Student: The target is an archaeal AbrB/MazE/SpoVT family DNA-binding domain-containing protein: MNQLKRKVYKRGSSYEVTIPKSLLWNLDIEKKYCIVFKREKNKWKFKFELLKNKKEKIGELWRRVYKRGSSYETTLPLPILFNLDLKKKYFAVFDSDLSIELERGDDK

The starting binder is an antibody Fv: VH: EVQLQQSGAELVRAGSSVKMSCKASGYTFAYKTMNWVKQRPGQGLEWIGYILPDSGSTKYNEKFKGKTTLTVDKSSSTAYMQLRSLTSEDSAVYFCARSRIHGFSYIIDYWGQGTTLTVSS VL: DIQMTQTTSSLSASLGDRVTISCRASQDIDNYLNWYQQKPDGTVSLLIYYADELQSGVPSRFSGSGSGTDYSLTISNLEQEDIATYFCQQSKDTPYTFGGGTKLEIK

The predicted pose of the binder on its target:
Amino acid sequence: MNQLKRKVYKRGSSYEVTIPKSLLWNLDIEKKYCIVFKREKNKWKFKFELLKNKKEKIGELWRRVYKRGSSYETTLPLPILFNLDLKKKYFAVFDSDLSIELERGDDK
Amino acid sequence: EVQLQQSGAELVRAGSSVKMSCKASGYTFAYKTMNWVKQRPGQGLEWIGYILPDSGSTKYNEKFKGKTTLTVDKSSSTAYMQLRSLTSEDSAVYFCARSRIHGFSYIIDYWGQGTTLTVSS
Amino acid sequence: DIQMTQTTSSLSASLGDRVTISCRASQDIDNYLNWYQQKPDGTVSLLIYYADELQSGVPSRFSGSGSGTDYSLTISNLEQEDIATYFCQQSKDTPYTFGGGTKLEIK
């Protein structure tokens, strides 16, 4: 309904995901961005920041947003992947409230 | 200049439906989230929900789920709110209000002038 | 749901005064607290966001403070145009919720 699912892909030693285009609605396509992840109690939140504004901050995990053709991709930081059975398929589930969680794919 | 121009006052009968509009100008409509807020006479403000104009994605206050439907027309930069099965409890001023992202949340930064809805028995 | 409480519903003050309006959240909202002004004609505008950030175009006599569950709006050097009702609002979690409002009158 309000959830935007994207398959999580393993690429070498990293796990990557395409960012739903509907979440990029307020970004200037000519600028370079990071996605910033933060753990808040029992869920992960995200926001977009300009790459040039990157600053070290405790509790924030910065990952570059890469343009790939007409798509935008990023890598998922290890803390979000914690406790996952990496032999299973996962989806990143983005929500309009700026939250993200991982869902295990069903047997089918 | 950011402007949210809401449709005029409505007088409607209980049990019917109403659809009110909010026309945005002065910014790129698709780039900001649109909220709706209810204010009953002499009372505080209640957040109804928001819609992301680009995707049509919505989030509702559970209290208003089933009562309200939020939609947009991107070509006219207009947001709509439909209220159904009207009762006297629905008599209120309804605001559209746009929001921008700040940090990990949304900040409502500009409000329309409000649409007064009066529901008669 | 996060409840927002403004215990003072009405406040009377003189021109030039400093007034403080309080707002309390039912749980920690991590500074996701905004203040709105509603003029007598019904016009609503943003004053302060993220607890203490001044919205562009808002006079510097408005300021916000607080953290956790307790927040305040301060108006220094009160002016006639400040006659309004002031609402706090949390944007930490949906549903977003507002305080009951504090009506400011000038005697």
């Amino acid at each position: 309904m309000n959830q935007l699912k994207r398959k999580v892909y393993k690429r070498g030693s990293s796990y990557e995901v395409t960012i739903p285009k509907s979440l990029l609605w307020n970004l200037d396509i000519e600028k370079k961005y990071c996605i910033v992840f933060k753990r808040e109690k029992n869920k992960w939140k995200f926001k977009f920041e300009l790459l040039k504004n990157k600053k070290e901050k405790i509790g924030e995990l910065w990952r570059r947003v890469y343009k790939r053709g007409s798509s935008y991709e990023t890598t998922l930081p290890l803390p979000i992947l914690f406790n996952l059975d990496l032999k299973k398929k996962y989806f990143a589930v983005f929500d309009s409230d700026l939250s993200i969680e991982l869902e295990r794919g069903d047997d089918k | 200049e950011v402007q949210l121009q809401q449709s005029g006052a409505e007088l409607v009968r209980a049990g019917s439906s109403v659809k009110m509009s909010c026309k945005a100008s002065g910014y790129t409509f698709a780039y900001k989230t649109m909220n709706w807020v209810k204010q009953r006479p002499g009372q505080g403000l209640e957040w109804i929900g928001y819609i992301l104009p680009d995707s049509g994605s919505t989030k509702y206050n559970e209290k208003f789920k089933g009562k309200t439907t939020l939609t947009v027309d991107k070509s006219s930069s207009t947001a709509y709110m439909q209220l159904r099965s009207l009762t006297s409890e629905d008599s209120a001023v309804y605001f559209c209000a746009r929001s921008r992202i700040h940090g990990f949340s949304y900040i409502i930064d500009y409000w329309g002038q409000g649409t007064t809805l009066t529901v008669s028995s | 749901d996060i409840q927002m409480t403004q215990t003072t519903s009405s406040l009377s003050a003189s021109l030039g005064d400093r007034v403080t309006i309080s707002c309390r959240a039912s749980q920690d909202i991590d500074n996701y607290l905004n203040w709105y002004q509603q003029k007598p004609d019904g016009t609503v505008s943003l004053l302060i966001y993220y607890a203490d950030e001044l919205q562009s175009g808002v006079p510097s006599r408005f300021s916000g403070s607080g953290s956790g569950t307790d927040y305040s709006l301060t108006i220094s050097n009160l002016e006639q145009e400040d006659i309004a009702t002031y609402f706090c609002q949390q944007s930490k979690d949906t549903p977003y919720t507002f305080g009951g409002g504090t009506k400011l009158e000038i005697k």

Where does it sit?

Tutor: Its heavy-chain loops meet target W25, the D95–L98 stretch, and a strand surface including V36, K38 and K45–K47. The light chain faces K38, E40 and K43. H: and L: mark the binder's heavy and light chains, each numbered sequentially; target residues have no prefix. All structures and binding effects here are computed, not measured.

Student: The first step pairs H:L52F in CDR-H2 with H:F104W in CDR-H3. The leucine rests on S96, the phenylalanine on V36, K38 and K45–K47. If built, would this variant beat the starting design at binding?

Tutor: Most likely, yes, so it becomes the running best. H:F52 adds L4 and S22, and H:W104 adds F37. The pose shifts, costing H:Y50 its hydrogen bonds while H:D54 bonds to S22 and H:S57 to D95. Larger rings plausibly fill both sites better, though neither earns separate credit.

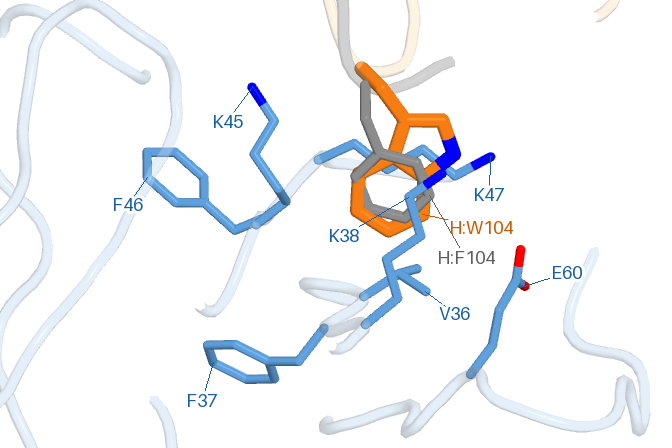
H:F104W beside V36, F37, K38 and K45–K47, with the old side chain gray, the new one orange and target residues blue. These views use one predicted model apiece and draw its polar contacts as dashes; a bond that most other predictions lack is treated as absent in the text.

Student: Next come H:F52I and H:S55G. Both old residues touch L4, and H:F52 also meets S22 and S96. Would you expect them to loosen the hold?

Tutor: Yes, the predicted hold loosens greatly, and no reliable pose emerges. Trimming both side chains probably leaves L4 poorly covered.

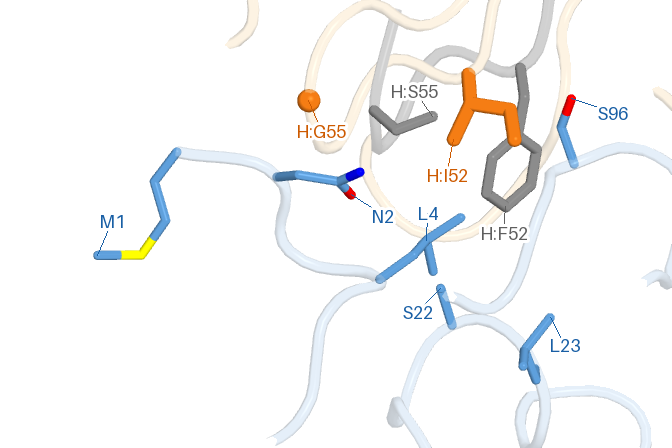
H:F52I and H:S55G near L4, S22 and S96.

Student: H:Y31, in CDR-H1, lies against S22 and W25. H:Y106 covers S96 and L98 and hydrogen-bonds to the S96 backbone. Are H:Y31K and H:Y106D harmful or helpful?

Tutor: Harmful, the predictions suggest. The lysine keeps only W25, the aspartate just grazes D97, and the shifted pose loses H:S57's hydrogen bonds. A short acid probably suits this acidic loop poorly.

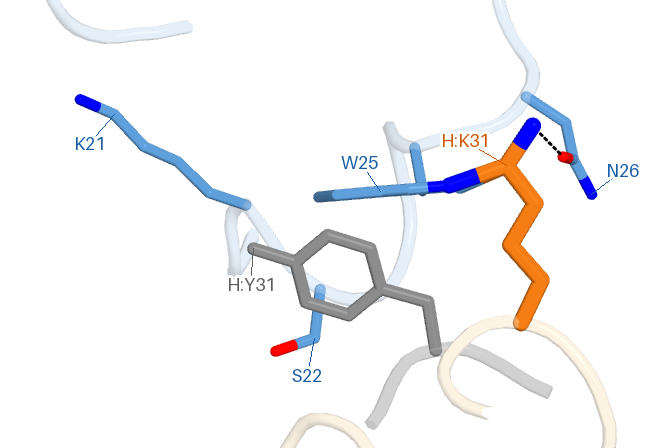
H:Y31K beside S22 and W25.

Student: H:S55 leans on L4, while H:G103 skims F46, K47 and L98. How do H:S55H and H:G103E affect binding?

Tutor: Negatively, and strongly so in the prediction. The complex has no dependable pose, so crowding at these two small positions is only a guess.

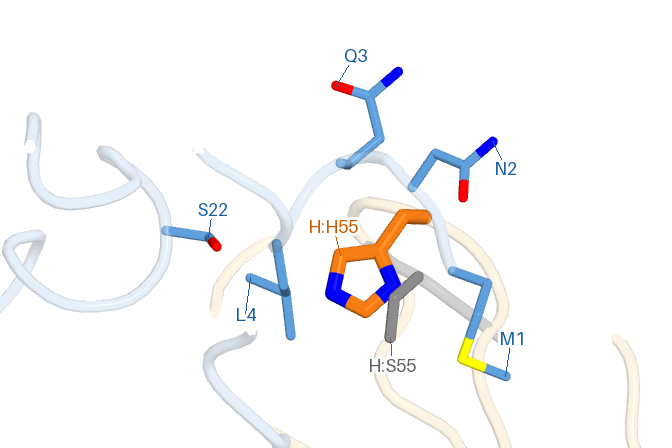
H:S55H near N2, Q3 and L4.

Student: H:Y31S and H:F52K remove the rings touching S22 and W25, and L4, S22 and S96, respectively. Would that variant outdo the running best?

Tutor: Probably not; it is predicted to fall far short, with no trustworthy pose. Neither a small serine nor a charged lysine seems likely to replace a broad aromatic face.

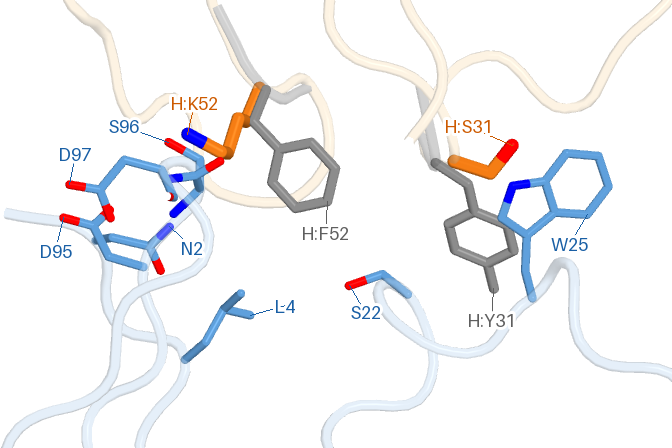
H:Y31S and H:F52K laid onto the earlier design's pose, near L4, S22, W25 and S96.

Student: H:F52Y adds a hydroxyl to the ring on L4, S22 and S96, and H:G103S enlarges the glycine near F46, K47 and L98. Should the grip weaken?

Tutor: Yes, the modelled grip weakens. H:Y52 hydrogen-bonds to S22 and keeps S96 but stops packing on L4, while H:S103 only brushes K47 and L98. The new bonds may not repay the lost hydrophobic contact.

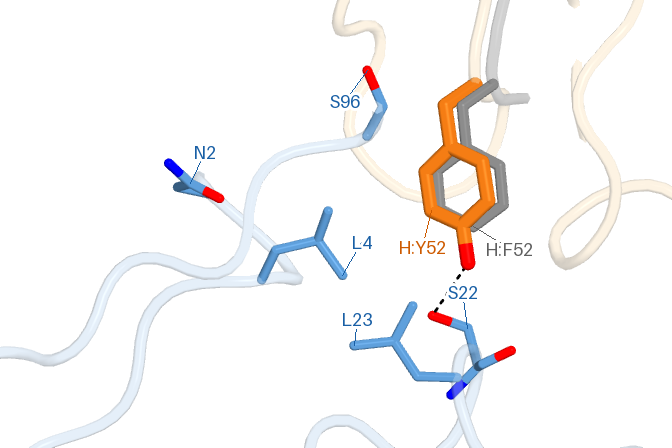
H:F52Y among L4, S22, L23 and S96.

Student: H:S57 hydrogen-bonds to D95 and S96, and H:Y106 holds the S96 backbone and covers L98. Do H:S57T and H:Y106G help or harm?

Tutor: They apparently do great harm to predicted binding, leaving the pose uncertain. Glycine has no side chain to reach S96, and threonine's methyl might disturb the serine's bonding geometry.

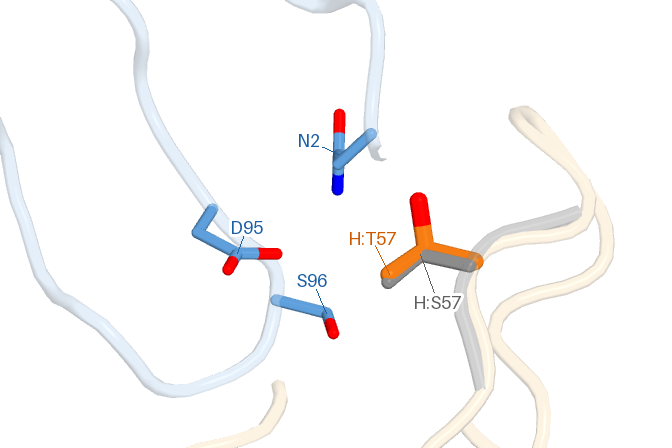
H:S57T laid onto the earlier design's pose, near D95 and S96.

Student: H:K32 packs on W25 and hydrogen-bonds to N26, and H:K59 sits near the like-charged K43. What is the effect of H:K32F with H:K59Y?

Tutor: Positive, as computed, and both carry forward. H:F32 keeps W25, though the N26 bond goes. H:Y59 packs against and hydrogen-bonds to D95 and D97, and H:Y50 regains a bond to the S96 backbone. The tyrosine probably engages the loop while removing a repulsion.

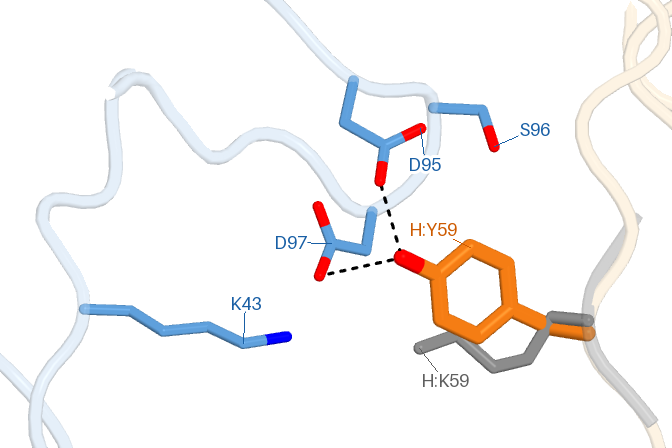
H:K59Y with K43, D95, S96 and D97.

Student: H:F32 and H:R100 both rest on W25. Would a variant with H:F32Q and H:R100Y surpass the running best?

Tutor: Probably not; it is expected to trail badly. The glutamine scarcely reaches W25 or N26, and the tyrosine merely grazes N26. Lost packing on the indole is the likely cost, and a ring at H:100 does not restore it.

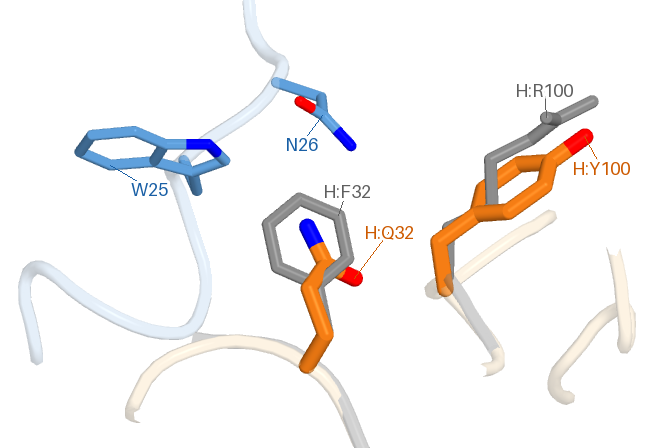
H:F32Q and H:R100Y beside W25 and N26.

Student: H:F52 spans L4, S22 and S96, and H:D54 hydrogen-bonds to S22. Would H:F52W with H:D54G loosen the hold?

Tutor: Yes, sharply, by prediction. The tryptophan reaches L4, L23, D95 and S96, but the glycine only skims Q3. Neither holds S22, and H:Y59 lets go of D95. Those losses seem to outweigh the bigger ring's reach.

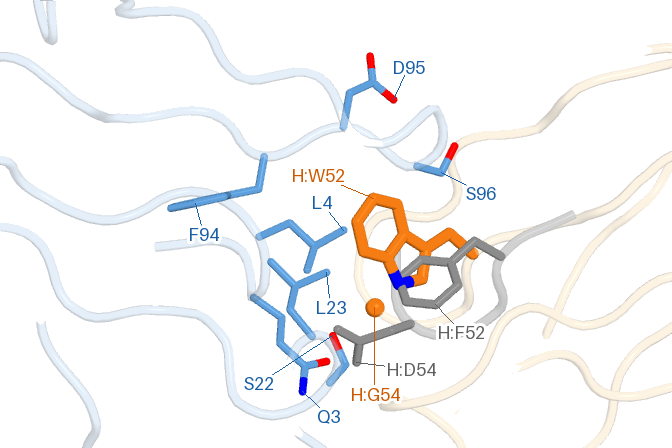
H:F52W and H:D54G around L4, S22, L23, D95 and S96.

Student: H:W104 covers V36–K38 and K45–K47. L:D93, in CDR-L3, forms a salt bridge with K41 but sits near E40. Are H:W104L and L:D93A helpful or harmful?

Tutor: Very harmful in the model, which finds no convincing pose. Leucine probably cannot cover the strands as an indole does, though the salt bridge is removed too.

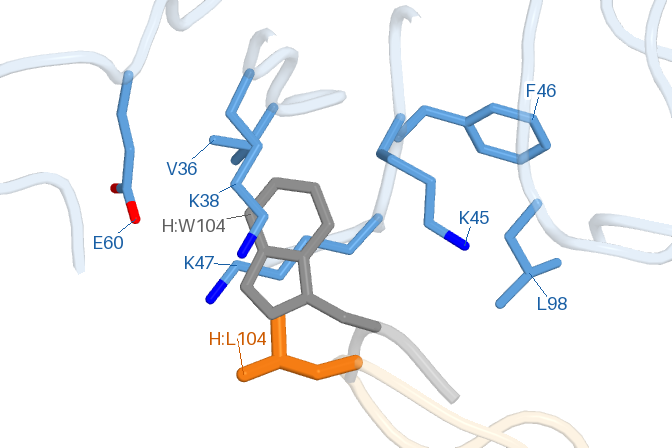
H:W104L laid onto the earlier design's pose, near V36, K38 and K45–K47.

Student: H:Y31 touches S22 and W25, and H:Y50 packs on S96 and bonds to its backbone. What do H:Y31W and H:Y50H do to binding?

Tutor: The predicted effect is negative. H:W31 keeps S22 but loses W25. H:H50 hydrogen-bonds to S96 without packing on it, and H:Y59 loses D95. Thinner coverage of both patches may explain the decline.

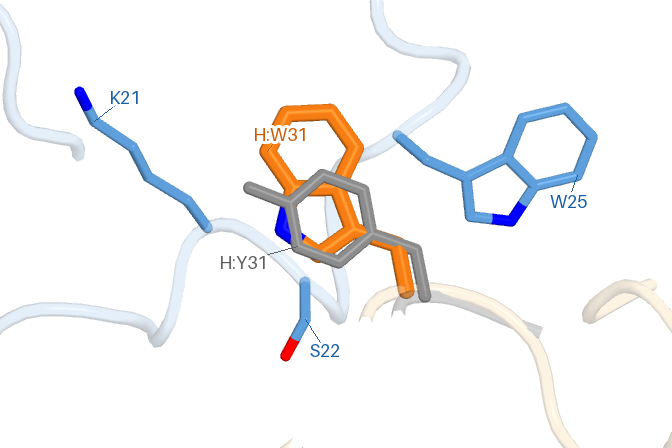
H:Y31W near K21, S22 and W25.

Student: H:Y50 and H:Y106 both pack on S96 and bond to its backbone, and H:Y106 also touches L98. Would H:Y50W with H:Y106R beat the running best?

Tutor: Most likely, yes, and the pair is kept. H:W50 hydrogen-bonds to S96 and extends its packing to D97. H:R106 gives up the packing but retains the backbone bond, and L:D93 is no longer close to E40. A broader ring and a positive donor plausibly suit this acidic loop, although arginine shows no salt bridge.

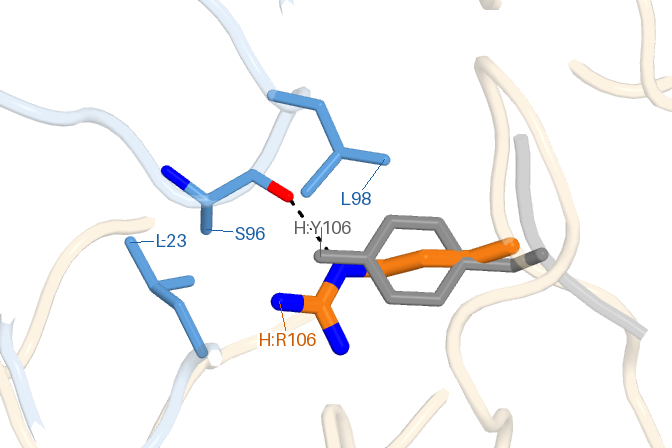
H:Y106R near L23, S96 and L98.

Student: H:T33 just brushes S96, whose backbone accepts a hydrogen bond from H:R106. Do you expect H:T33L and H:R106M to slacken the grip?

Tutor: Yes, the computed grip slackens greatly, with no secure pose. Methionine cannot donate that bond, which fits the poor results with aspartate and glycine here. Leucine might also crowd S96.

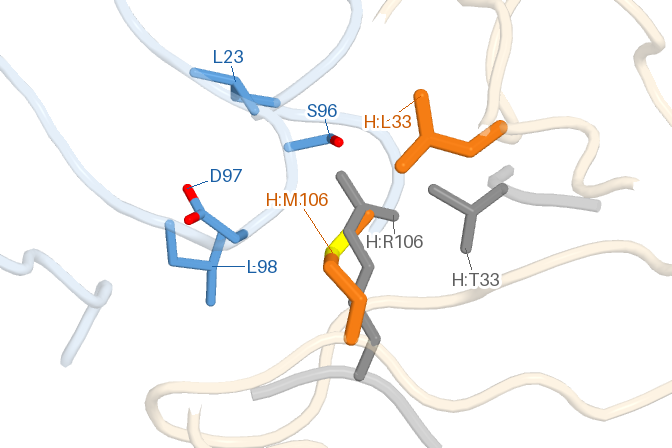
H:T33L and H:R106M around S96, D97 and L98.

Student: H:A30 grazes S22, and L:D93 pairs with K41. Are H:A30Q and L:D93K harmful or helpful?

Tutor: Neither, the predictions suggest, so the running best stands. The glutamine still only grazes S22, the lysine finds no stable partner, and L:K92 loses its salt bridge to E40. These bridges may contribute little, perhaps because water competes for them.

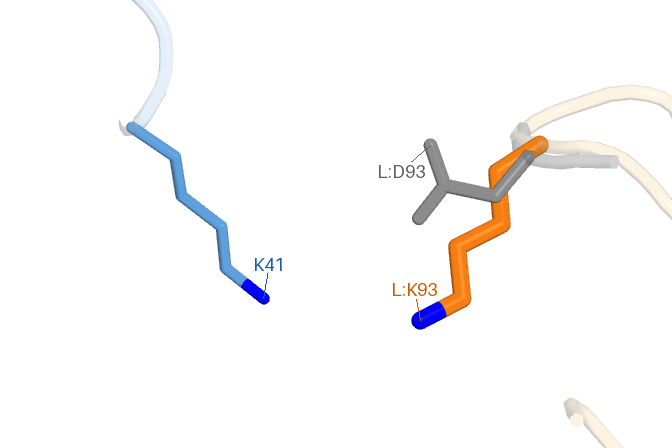
L:D93K near K41.

Student: H:S55 still touches L4, and H:G103 still skims F46, K47 and L98. What is the effect of H:S55H and H:G103E on the current running best?

Tutor: Strongly negative again, as predicted, though now there is a pose. The histidine packs on N2, Q3 and L4, and the glutamate bridges to K47 but lies near E49. H:S57 loses its bonds to D95 and S96. That loss and the repulsion probably outweigh the added contacts.

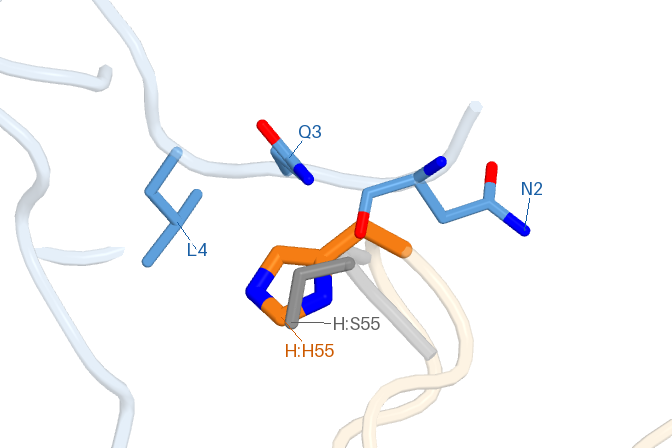
H:S55H against N2, Q3 and L4.

Student: Which design is best overall?

Tutor: The one carrying H:K32F, H:Y50W, H:L52F, H:K59Y, H:F104W and H:Y106R. It is predicted to bind far better than the start, with a confidently modelled interface: VH: EVQLQQSGAELVRAGSSVKMSCKASGYTFAYFTMNWVKQRPGQGLEWIGWIFPDSGSTYYNEKFKGKTTLTVDKSSSTAYMQLRSLTSEDSAVYFCARSRIHGWSRIIDYWGQGTTLTVSS VL: DIQMTQTTSSLSASLGDRVTISCRASQDIDNYLNWYQQKPDGTVSLLIYYADELQSGVPSRFSGSGSGTDYSLTISNLEQEDIATYFCQQSKDTPYTFGGGTKLEIK

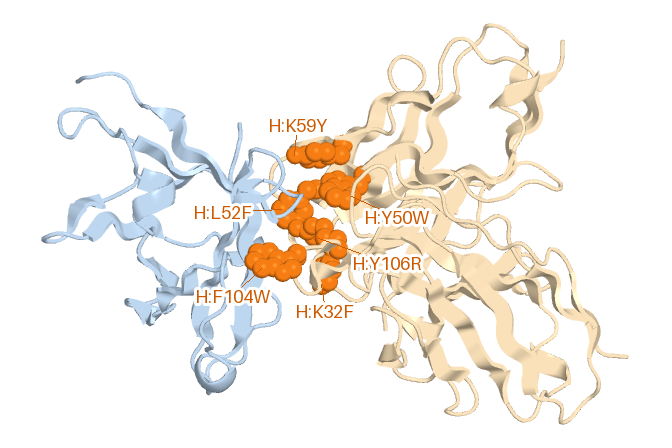
The whole final complex, target pale blue and binder pale orange, with side chains that differ from the start as orange spheres.

Student: What does this target want from a binder?

Tutor: Mutations came in pairs, so individual preferences are inferences. The predictions favor aromatic packing: tryptophan at H:104 on the strands, phenylalanine at H:52 across L4, S22 and S96, and H:Y31 and H:F32, with H:R100, around W25. The D95–D97 loop suits hydrogen-bond donors, namely H:W50, H:S57, H:Y59 and H:R106, while H:D54 holds S22.

They favor keeping H:T33, H:S55 and H:G103 small, and seem tolerant of changes at H:30 and L:93. Avoid stripping away the rings, leaving H:106 without a donor, or gaining contacts at the expense of those with L4, S22, W25 and the D95–D97 loop.